Engineer: The target is a CRM domain-containing protein.

Target sequence: MEPLKGFQRSYLTKKAHNLSPVIMIGGNGLSDAVVDASDQELENHEMIKVKFVDYKEDRKNIAGELAEKTDAHLVRVIGNIAILYRYQPDHDKRIYHVPKTSHR

Starting minibinder sequence: QNIKMKGKFTKKDFKIIEKYLNEFHKMLDEAIREGRPLPKMRVYFDSKNGSYIIIDLRKVKTLEELQAIKDEIKRLKNQ

In silico complex, binder last:
Amino acid sequence: MEPLKGFQRSYLTKKAHNLSPVIMIGGNGLSDAVVDASDQELENHEMIKVKFVDYKEDRKNIAGELAEKTDAHLVRVIGNIAILYRYQPDHDKRIYHVPKTSHR
Amino acid sequence: QNIKMKGKFTKKDFKIIEKYLNEFHKMLDEAIREGRPLPKMRVYFDSKNGSYIIIDLRKVKTLEELQAIKDEIKRLKNQ
């Protein structure tokens, strides 16, 4: 999976602006249930926000692990929210059309 | 039907879950007051021994509905 370029991250971040989190997690790590739920939400919506509650440590590492386990990109971590994106290969189902070039 | 639960939980665990519901309460209250789209989320709480609680809030539209869920969590905490 090729990393997102800067303009692609900017595109996705703008598109995520009005999304509400679909998953709120906390406690002690990243369970199979959270991974499975995130996988389902990514399949349904391509891009999701995950909100972390009561995590004291490294949200970026945990968000990265979740992205890795769901075959998704970690678009951005803003405060206690991670934005994840997974490309939909079925064109008929695709919601987001991430630009391939940075031209205007 | 909003709550799916497997395993055993302590009162401390339920206090953390109540914190999650209070976060959702703030989001829902703010969305209602400001006329914005309502939050649709699921809350996941995992314990170290493989137990879990999942709270499905995707169809909650009013503070009264949320209060009913908060009351059920309190009931489970006290059983």
């Amino acid at each position: 999976m090729e990393p997102l370029k800067g303009f692609q991250r900017s595109y996705l971040t703008k598109k995520a602006h009005n999304l509400s989190p679909v998953i709120m997690i906390g406690g002690n790590g990243l369970s199979d249930a959270v991974v499975d739920a995130s996988d389902q939400e990514l399949e349904n919506h391509e891009m999701i926000k995950v909100k972390f509650v009561d995590y004291k440590e490294d949200r970026k590492n945990i968000a990265g692990e979740l992205a890795e386990k769901t075959d998704a990109h970690l678009v951005r971590v803003i405060g206690n929210i991670a934005i994840l994106y997974r490309y939909q290969p079925d064109h008929d189902k695709r919601i987001y059309h991430v630009p391939k070039t940075s031209h205007r | 039907q909003n709550i799916k639960m497997k395993g055993k939980f302590t009162k401390k665990d339920f206090k953390i879950i109540e914190k999650y519901l209070n976060e959702f309460h703030k989001m829902l209250d703010e969305a209602i007051r400001e006329g914005r789209p309502l939050p649709k989320m699921r809350v996941y709480f995992d314990s170290k021994n493989g137990s879990y609680i999942i709270i499905d809030l995707r169809k909650v539209k009013t503070l009264e509905e949320l209060q009913a869920i908060k009351d059920e969590i309190k009931r489970l905490k006290n059983q």

All structures and binding effects discussed here are computed, not measured.

What does E23Y do to the binder?

Analyst: The mutant is predicted to bind worse. Binder E23, in helix 1, forms a salt bridge with target K51. Tyrosine cannot be placed reliably, but it lacks the negative charge for that pairing, a likely reason for the drop.

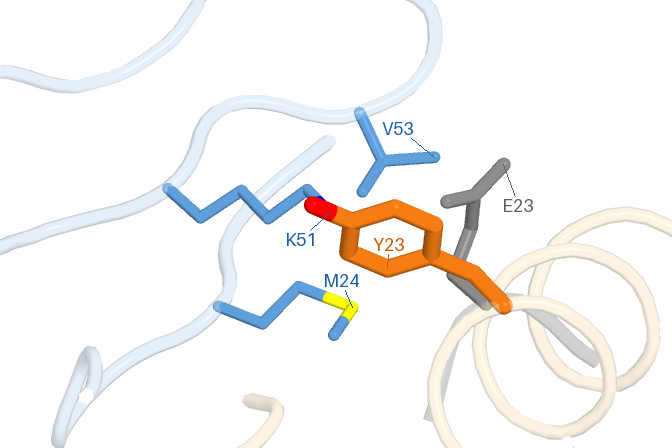
E23Y overlaid on the baseline pose near target M24, K51 and V53, with the old side chain gray, the new one orange and target residues blue. Throughout, dashed lines are the polar contacts of just the one model drawn; the text follows the consensus of the predictions, so the two can differ.

Engineer: What about Y44R, in strand 2?

Analyst: Predicted binding is much weaker. Binder Y44 rests against target I23, A33, V34 and A37, while its backbone hydrogen-bonds to M24. The arginine's placement is uncertain, but its charge probably suits this nonpolar patch poorly.

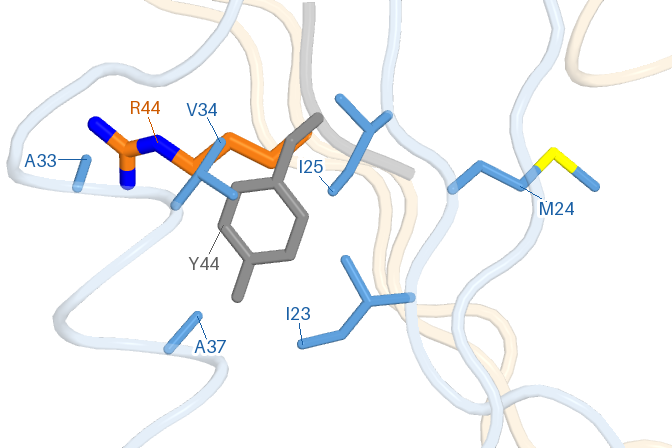
Y44R beside target I23, A33, V34 and A37.

Engineer: And Y20W, in helix 1?

Analyst: Computed binding goes down. Binder Y20 lies against target M24, I25, G26 and V53 and hydrogen-bonds to the backbone of G26 and G27. Tryptophan may be too bulky here, though there is no dependable pose to confirm it.

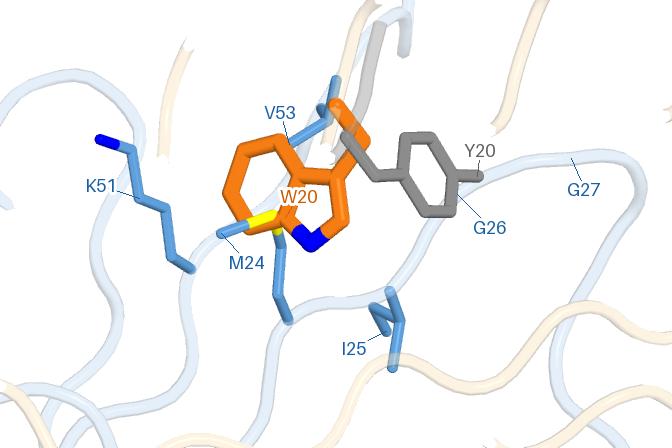
Y20W overlaid on the baseline pose near target M24, G26, G27 and V53.

Engineer: How does Y44F fare?

Analyst: It is predicted to bind much better and becomes the baseline, the design that further substitutions build on and are compared with. Phenylalanine keeps the tyrosine's contacts, adding packing against target I25 and a backbone hydrogen bond with G26. Only the hydroxyl is removed, which suggests this hydrophobic patch prefers a ring with no polar tip to bury.

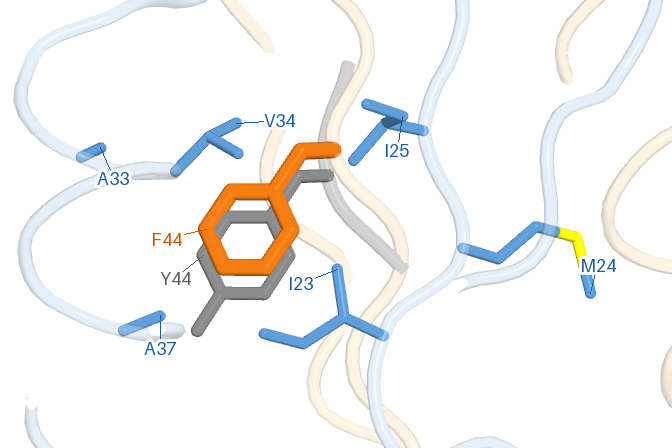
Y44F beside target I23, I25, A33, V34 and A37.

Engineer: What happens with K40W?

Analyst: Computed binding falls sharply. Binder K40 sits in a loop and only grazes target P21 and V22, and the tryptophan's position is unclear. Such light contacts do not explain the loss.

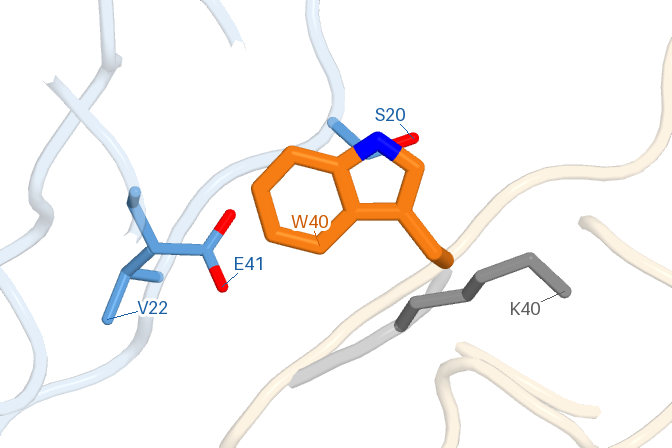
K40W near target S20, V22 and E41.

Engineer: And D46T+Y52E together?

Analyst: Predicted binding is much stronger, and both join Y44F in the baseline. In strand 2, binder D46 hydrogen-bonds to target S31 and pairs with the backbone of N28. T46 gives up the S31 bond, pairs with the backbones of both G26 and N28, and adds packing and further hydrogen bonding at N28. In strand 3, binder Y52 has no stable contact, while E52 brushes target S31. Threonine favors extended strands and may improve the pairing, but neither substitution can be credited alone.

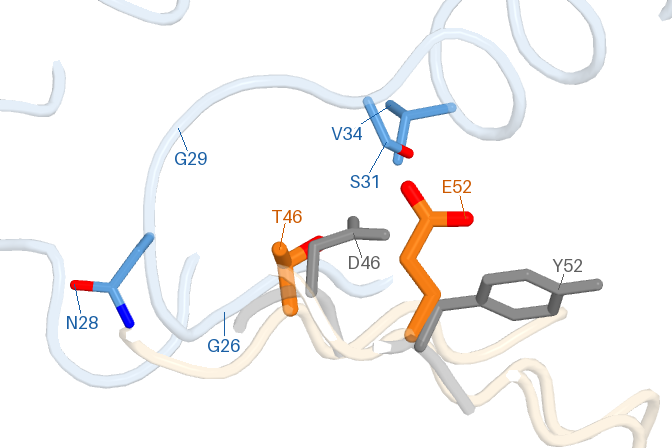
D46T+Y52E near target G26, N28 and S31.

Engineer: What does K19W+F45L give?

Analyst: This mutant is predicted to bind worse. In helix 1, W19 keeps the lysine's contact with target V53 but loses its salt bridge to D54. In strand 2, F45 covers target G26 and G27, whereas L45 reaches only G26. Binder Y20 also loses its hydrogen bond to target G27. Either the missing charge or the missing flat ring could be responsible.

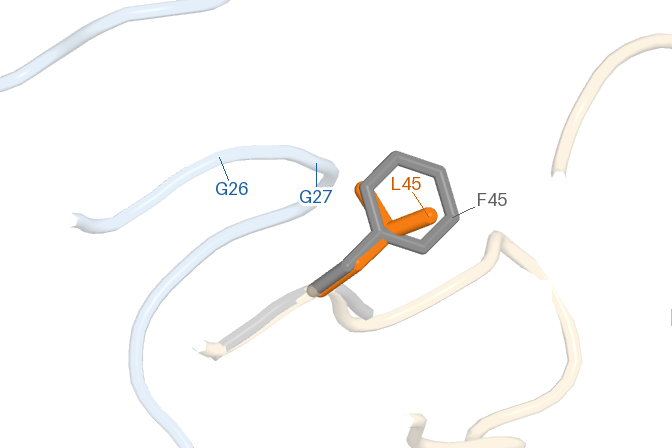
F45L beside target G26 and G27.

Engineer: How about V43L+F45Y, both in strand 2?

Analyst: Computed binding is about the same, so the baseline stays. Leucine meets target M24 as valine does, and tyrosine preserves the ring over G26 and G27. Binder M41 loses contact with target I23, and binder T46 its packing against target N28, at no evident net cost.

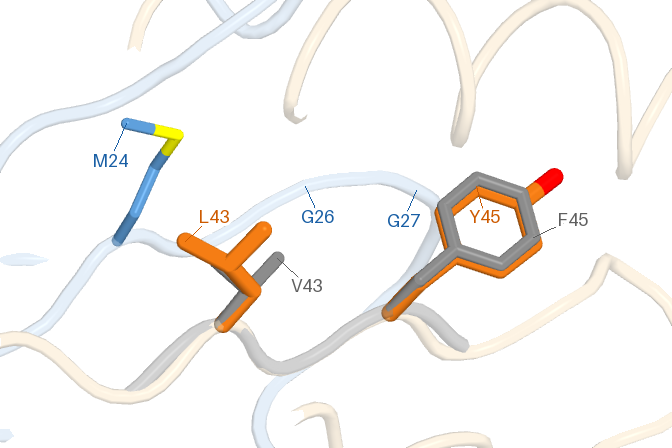
V43L+F45Y beside target M24, G26 and G27.

Engineer: And F44Y+F45M?

Analyst: Predicted binding is far weaker. Binder Y44 retains the phenylalanine's contacts, but M45 loses target G27, and binder T46 no longer rests against target N28. Given the Y44F result, the restored hydroxyl probably contributes, although losing the ring at 45 may also matter.

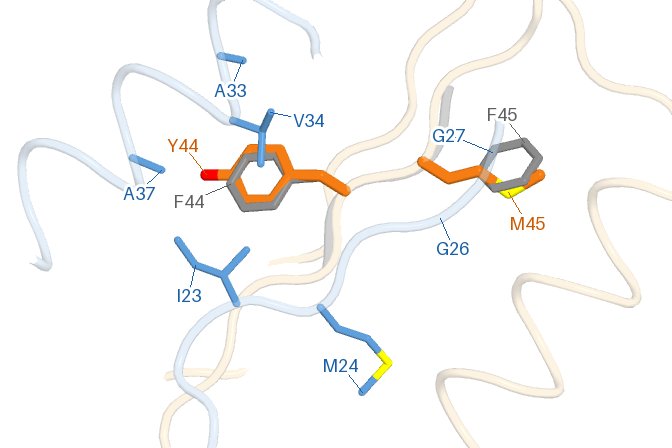
F44Y+F45M near target I23, G26, G27, V34 and A37.

Engineer: What is the effect of M41G+I54Q?

Analyst: Computed binding goes down. Binder M41, in strand 2, spreads across target P21, V22, I23 and M24, a surface glycine hardly reaches. Position 54, in strand 3, only skims target A33 either way. Binder I16 gains contact with target D54, but Y20 loses target G26 and G27, and T46 its packing against target N28. Glycine plausibly costs both packing and strand rigidity, though its effect is not isolated.

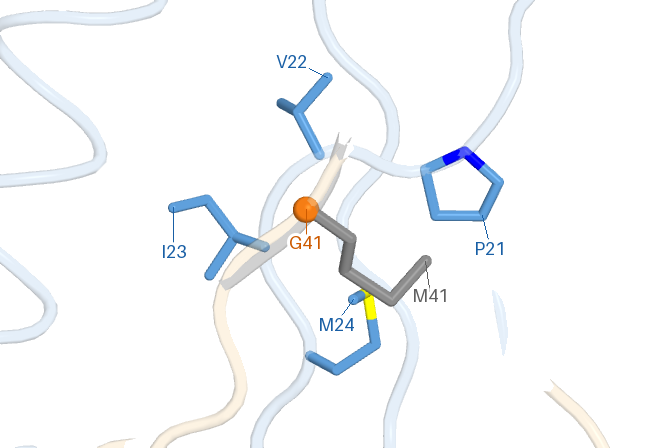
M41G beside target P21, V22, I23 and M24.

Engineer: What about F44A?

Analyst: It is predicted to bind worse. Alanine keeps the backbone hydrogen bonds with target M24 and G26 but leaves the I23, A33, V34 and A37 patch. Binder E23, R42 and E52 pick up packing against target M24, I23 and S31, respectively, apparently too little to replace the ring.

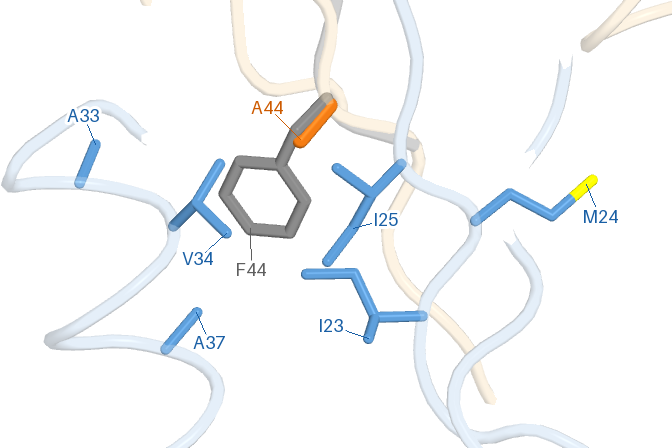
F44A beside target I23, A33, V34 and A37.

Engineer: And V43I+F44S?

Analyst: Here predicted binding is much weaker. Binder I43 still meets target M24. S44 keeps the backbone pairing but, of the hydrophobic patch, touches only V34. Binder Y20 loses its bond to target G27, while R42, E52 and I54 gain contacts with target Q40, S31 and A33. A small polar residue on a nonpolar surface is a likely cause, but V43I may share the blame.

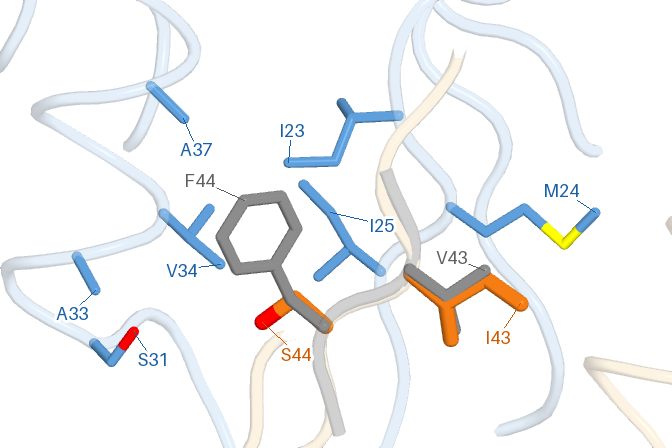
V43I+F44S near target I23, M24, A33, V34 and A37.

Engineer: How does T46M+R58N compare?

Analyst: Computed binding drops. Binder M46 keeps the threonine's hydrogen bonds and extends its packing from target N28 to G29 and S31. Loop residue 58 loses a faint contact with target E41, and binder Y20 gains a hydrogen bond to the backbone of target V53. These contacts offer no clear explanation.

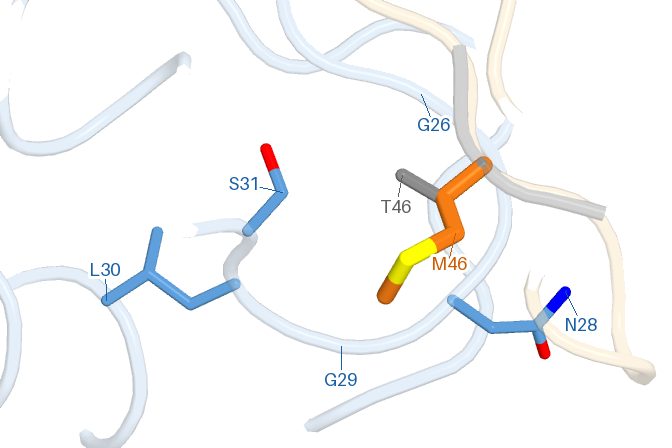
T46M beside target G26, N28, G29 and S31.

Engineer: What does R42N do?

Analyst: The mutant is predicted to bind far worse. In strand 2, binder R42 pairs with the backbone of target V22 and M24 and forms a salt bridge with E41. Asparagine keeps the pairing but, being short and neutral, loses the bridge. That charge pair therefore appears important, and a new bond from binder Y20 to the target V53 backbone does not compensate.

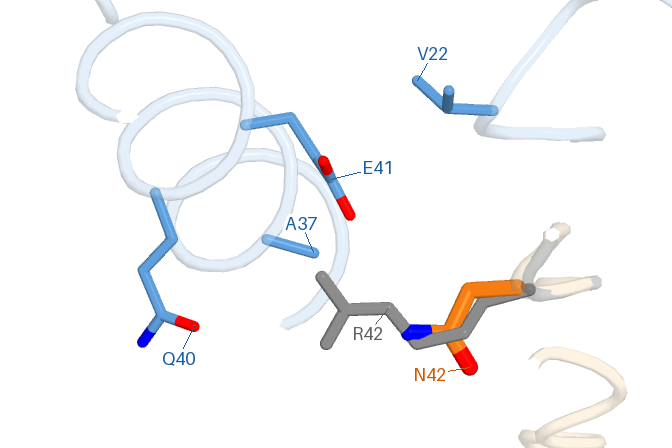
R42N near target V22, A37, Q40 and E41.

Engineer: And T46N+R58Y?

Analyst: Computed binding goes down steeply. Binder N46 keeps the backbone pairing but trades the threonine's other contacts at target N28 for a hydrogen bond to S31. Y58 packs against and hydrogen-bonds to target E41, which arginine only grazes. Binder Y20 loses its bond to target G27, and M41 its contact with target I23. Asparagine may support the strand less well, but the substitutions cannot be separated.

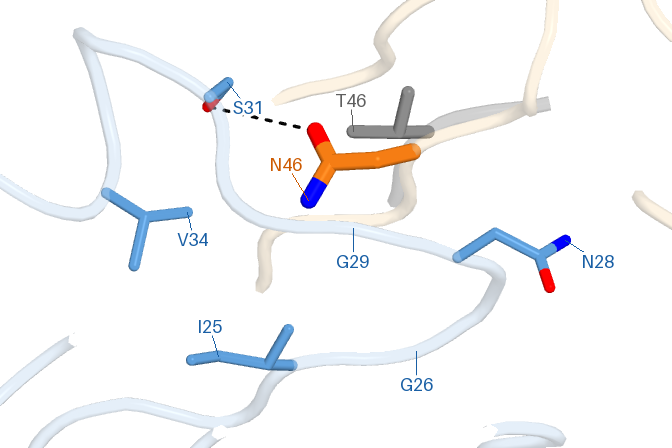
T46N beside target G26, N28 and S31.

Engineer: What happens with Y20M?

Analyst: Predicted binding is stronger, and Y20M enters the baseline. Methionine keeps contact with target M24, G26 and V53 and adds I25, giving up the hydrogen bond to G27. Binder I16 gains target D54, while M41 loses target I23, and T46 and K48 stop packing against target N28. A flexible side chain may fit this spot more easily than a rigid ring.

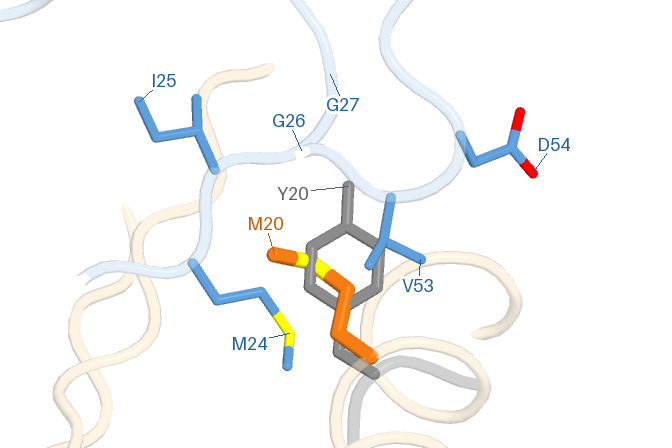
Y20M beside target M24, I25, G26, G27 and V53.

Engineer: What about V43L by itself?

Analyst: Computed binding hardly moves, so V43 stays. Both side chains lie against target M24, which seems to accept either. Binder E52 loses the hydrogen bond it makes to target S31 in the baseline, with no apparent penalty.

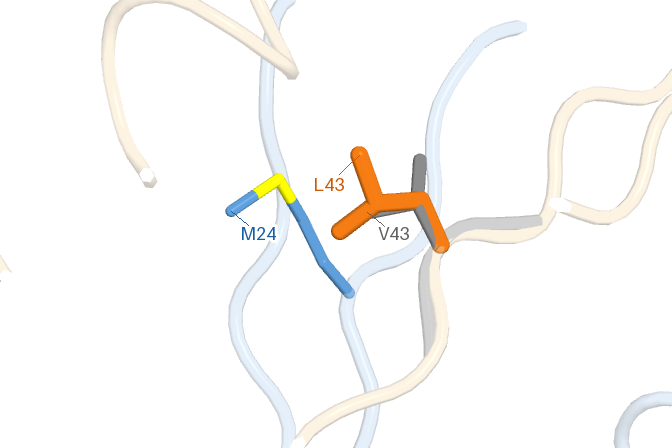
V43L beside target M24.

Engineer: And M20Q?

Analyst: It is predicted to bind about equally well, and the baseline keeps M20. Glutamine holds on to target M24 and V53 but not I25 or G26. Its similar length and flexibility suggest that shape matters more here than a strictly nonpolar side chain.

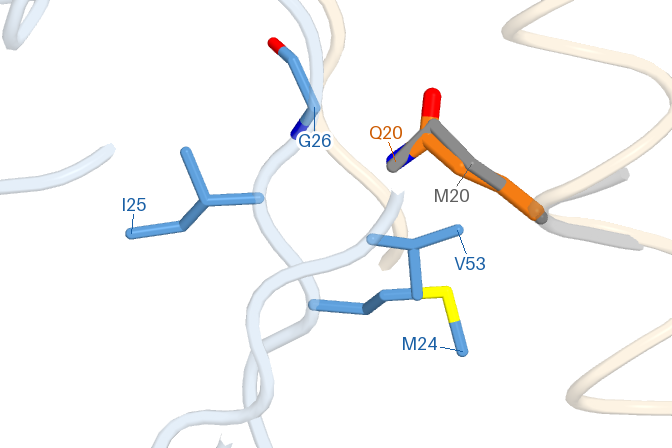
M20Q beside target M24, I25, G26 and V53.

Engineer: How does F44D+E52M fare?

Analyst: Predicted binding is weaker. Binder D44 keeps the backbone pairing and target V34 and hydrogen-bonds to S31, but loses I23, A33 and A37. M52 gives up the glutamate's bond to target S31 and just brushes A33. Binder E23 and M41 gain packing against target M24 and I23. Replacing the ring with a charge probably hurts, though E52M may contribute.

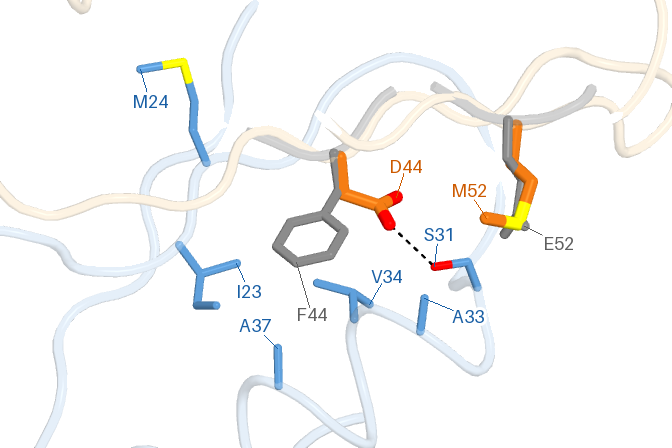
F44D+E52M near target I23, S31, A33, V34 and A37.

Engineer: Which design comes out best overall?

Analyst: The one carrying Y20M+Y44F+D46T+Y52E, which is predicted to bind much better than the start, with a confidently modelled interface.

Its sequence is: QNIKMKGKFTKKDFKIIEKMLNEFHKMLDEAIREGRPLPKMRVFFTSKNGSEIIIDLRKVKTLEELQAIKDEIKRLKNQ

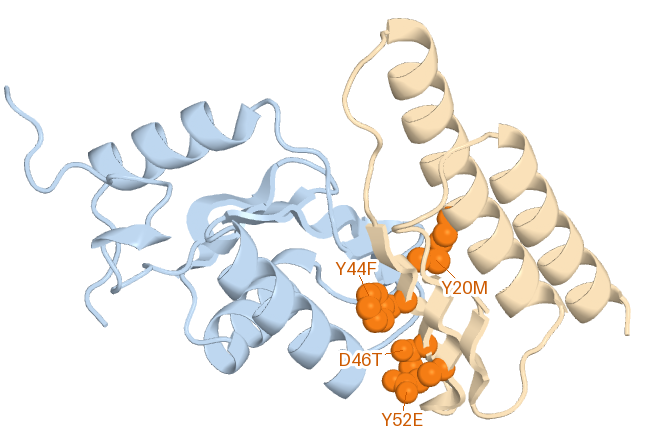
The final complex, with the target pale blue, the binder pale orange and side chains that differ from the start as orange spheres.

Engineer: What does this target want from a binder?

Analyst: The predictions favor a strand whose positions 42, 44 and 46 pair with the backbone of target V22, M24, G26 and N28. The clearest side-chain preferences are phenylalanine at 44, on target I23, A33, V34 and A37, and arginine at 42, opposite target E41. On helix 1, they favor glutamate at 23 for target K51 and a flexible methionine or glutamine at 20, against target M24 and V53. Valine or leucine serves at 43.

Support for binder T46 with E52, and for K19, M41 and an aromatic ring at 45, is less certain because it comes from paired substitutions. Computed binding suffers in mutants with small, polar or charged residues at binder position 44, tryptophan at 20 or 40, or broken salt bridges, so those are the choices to avoid.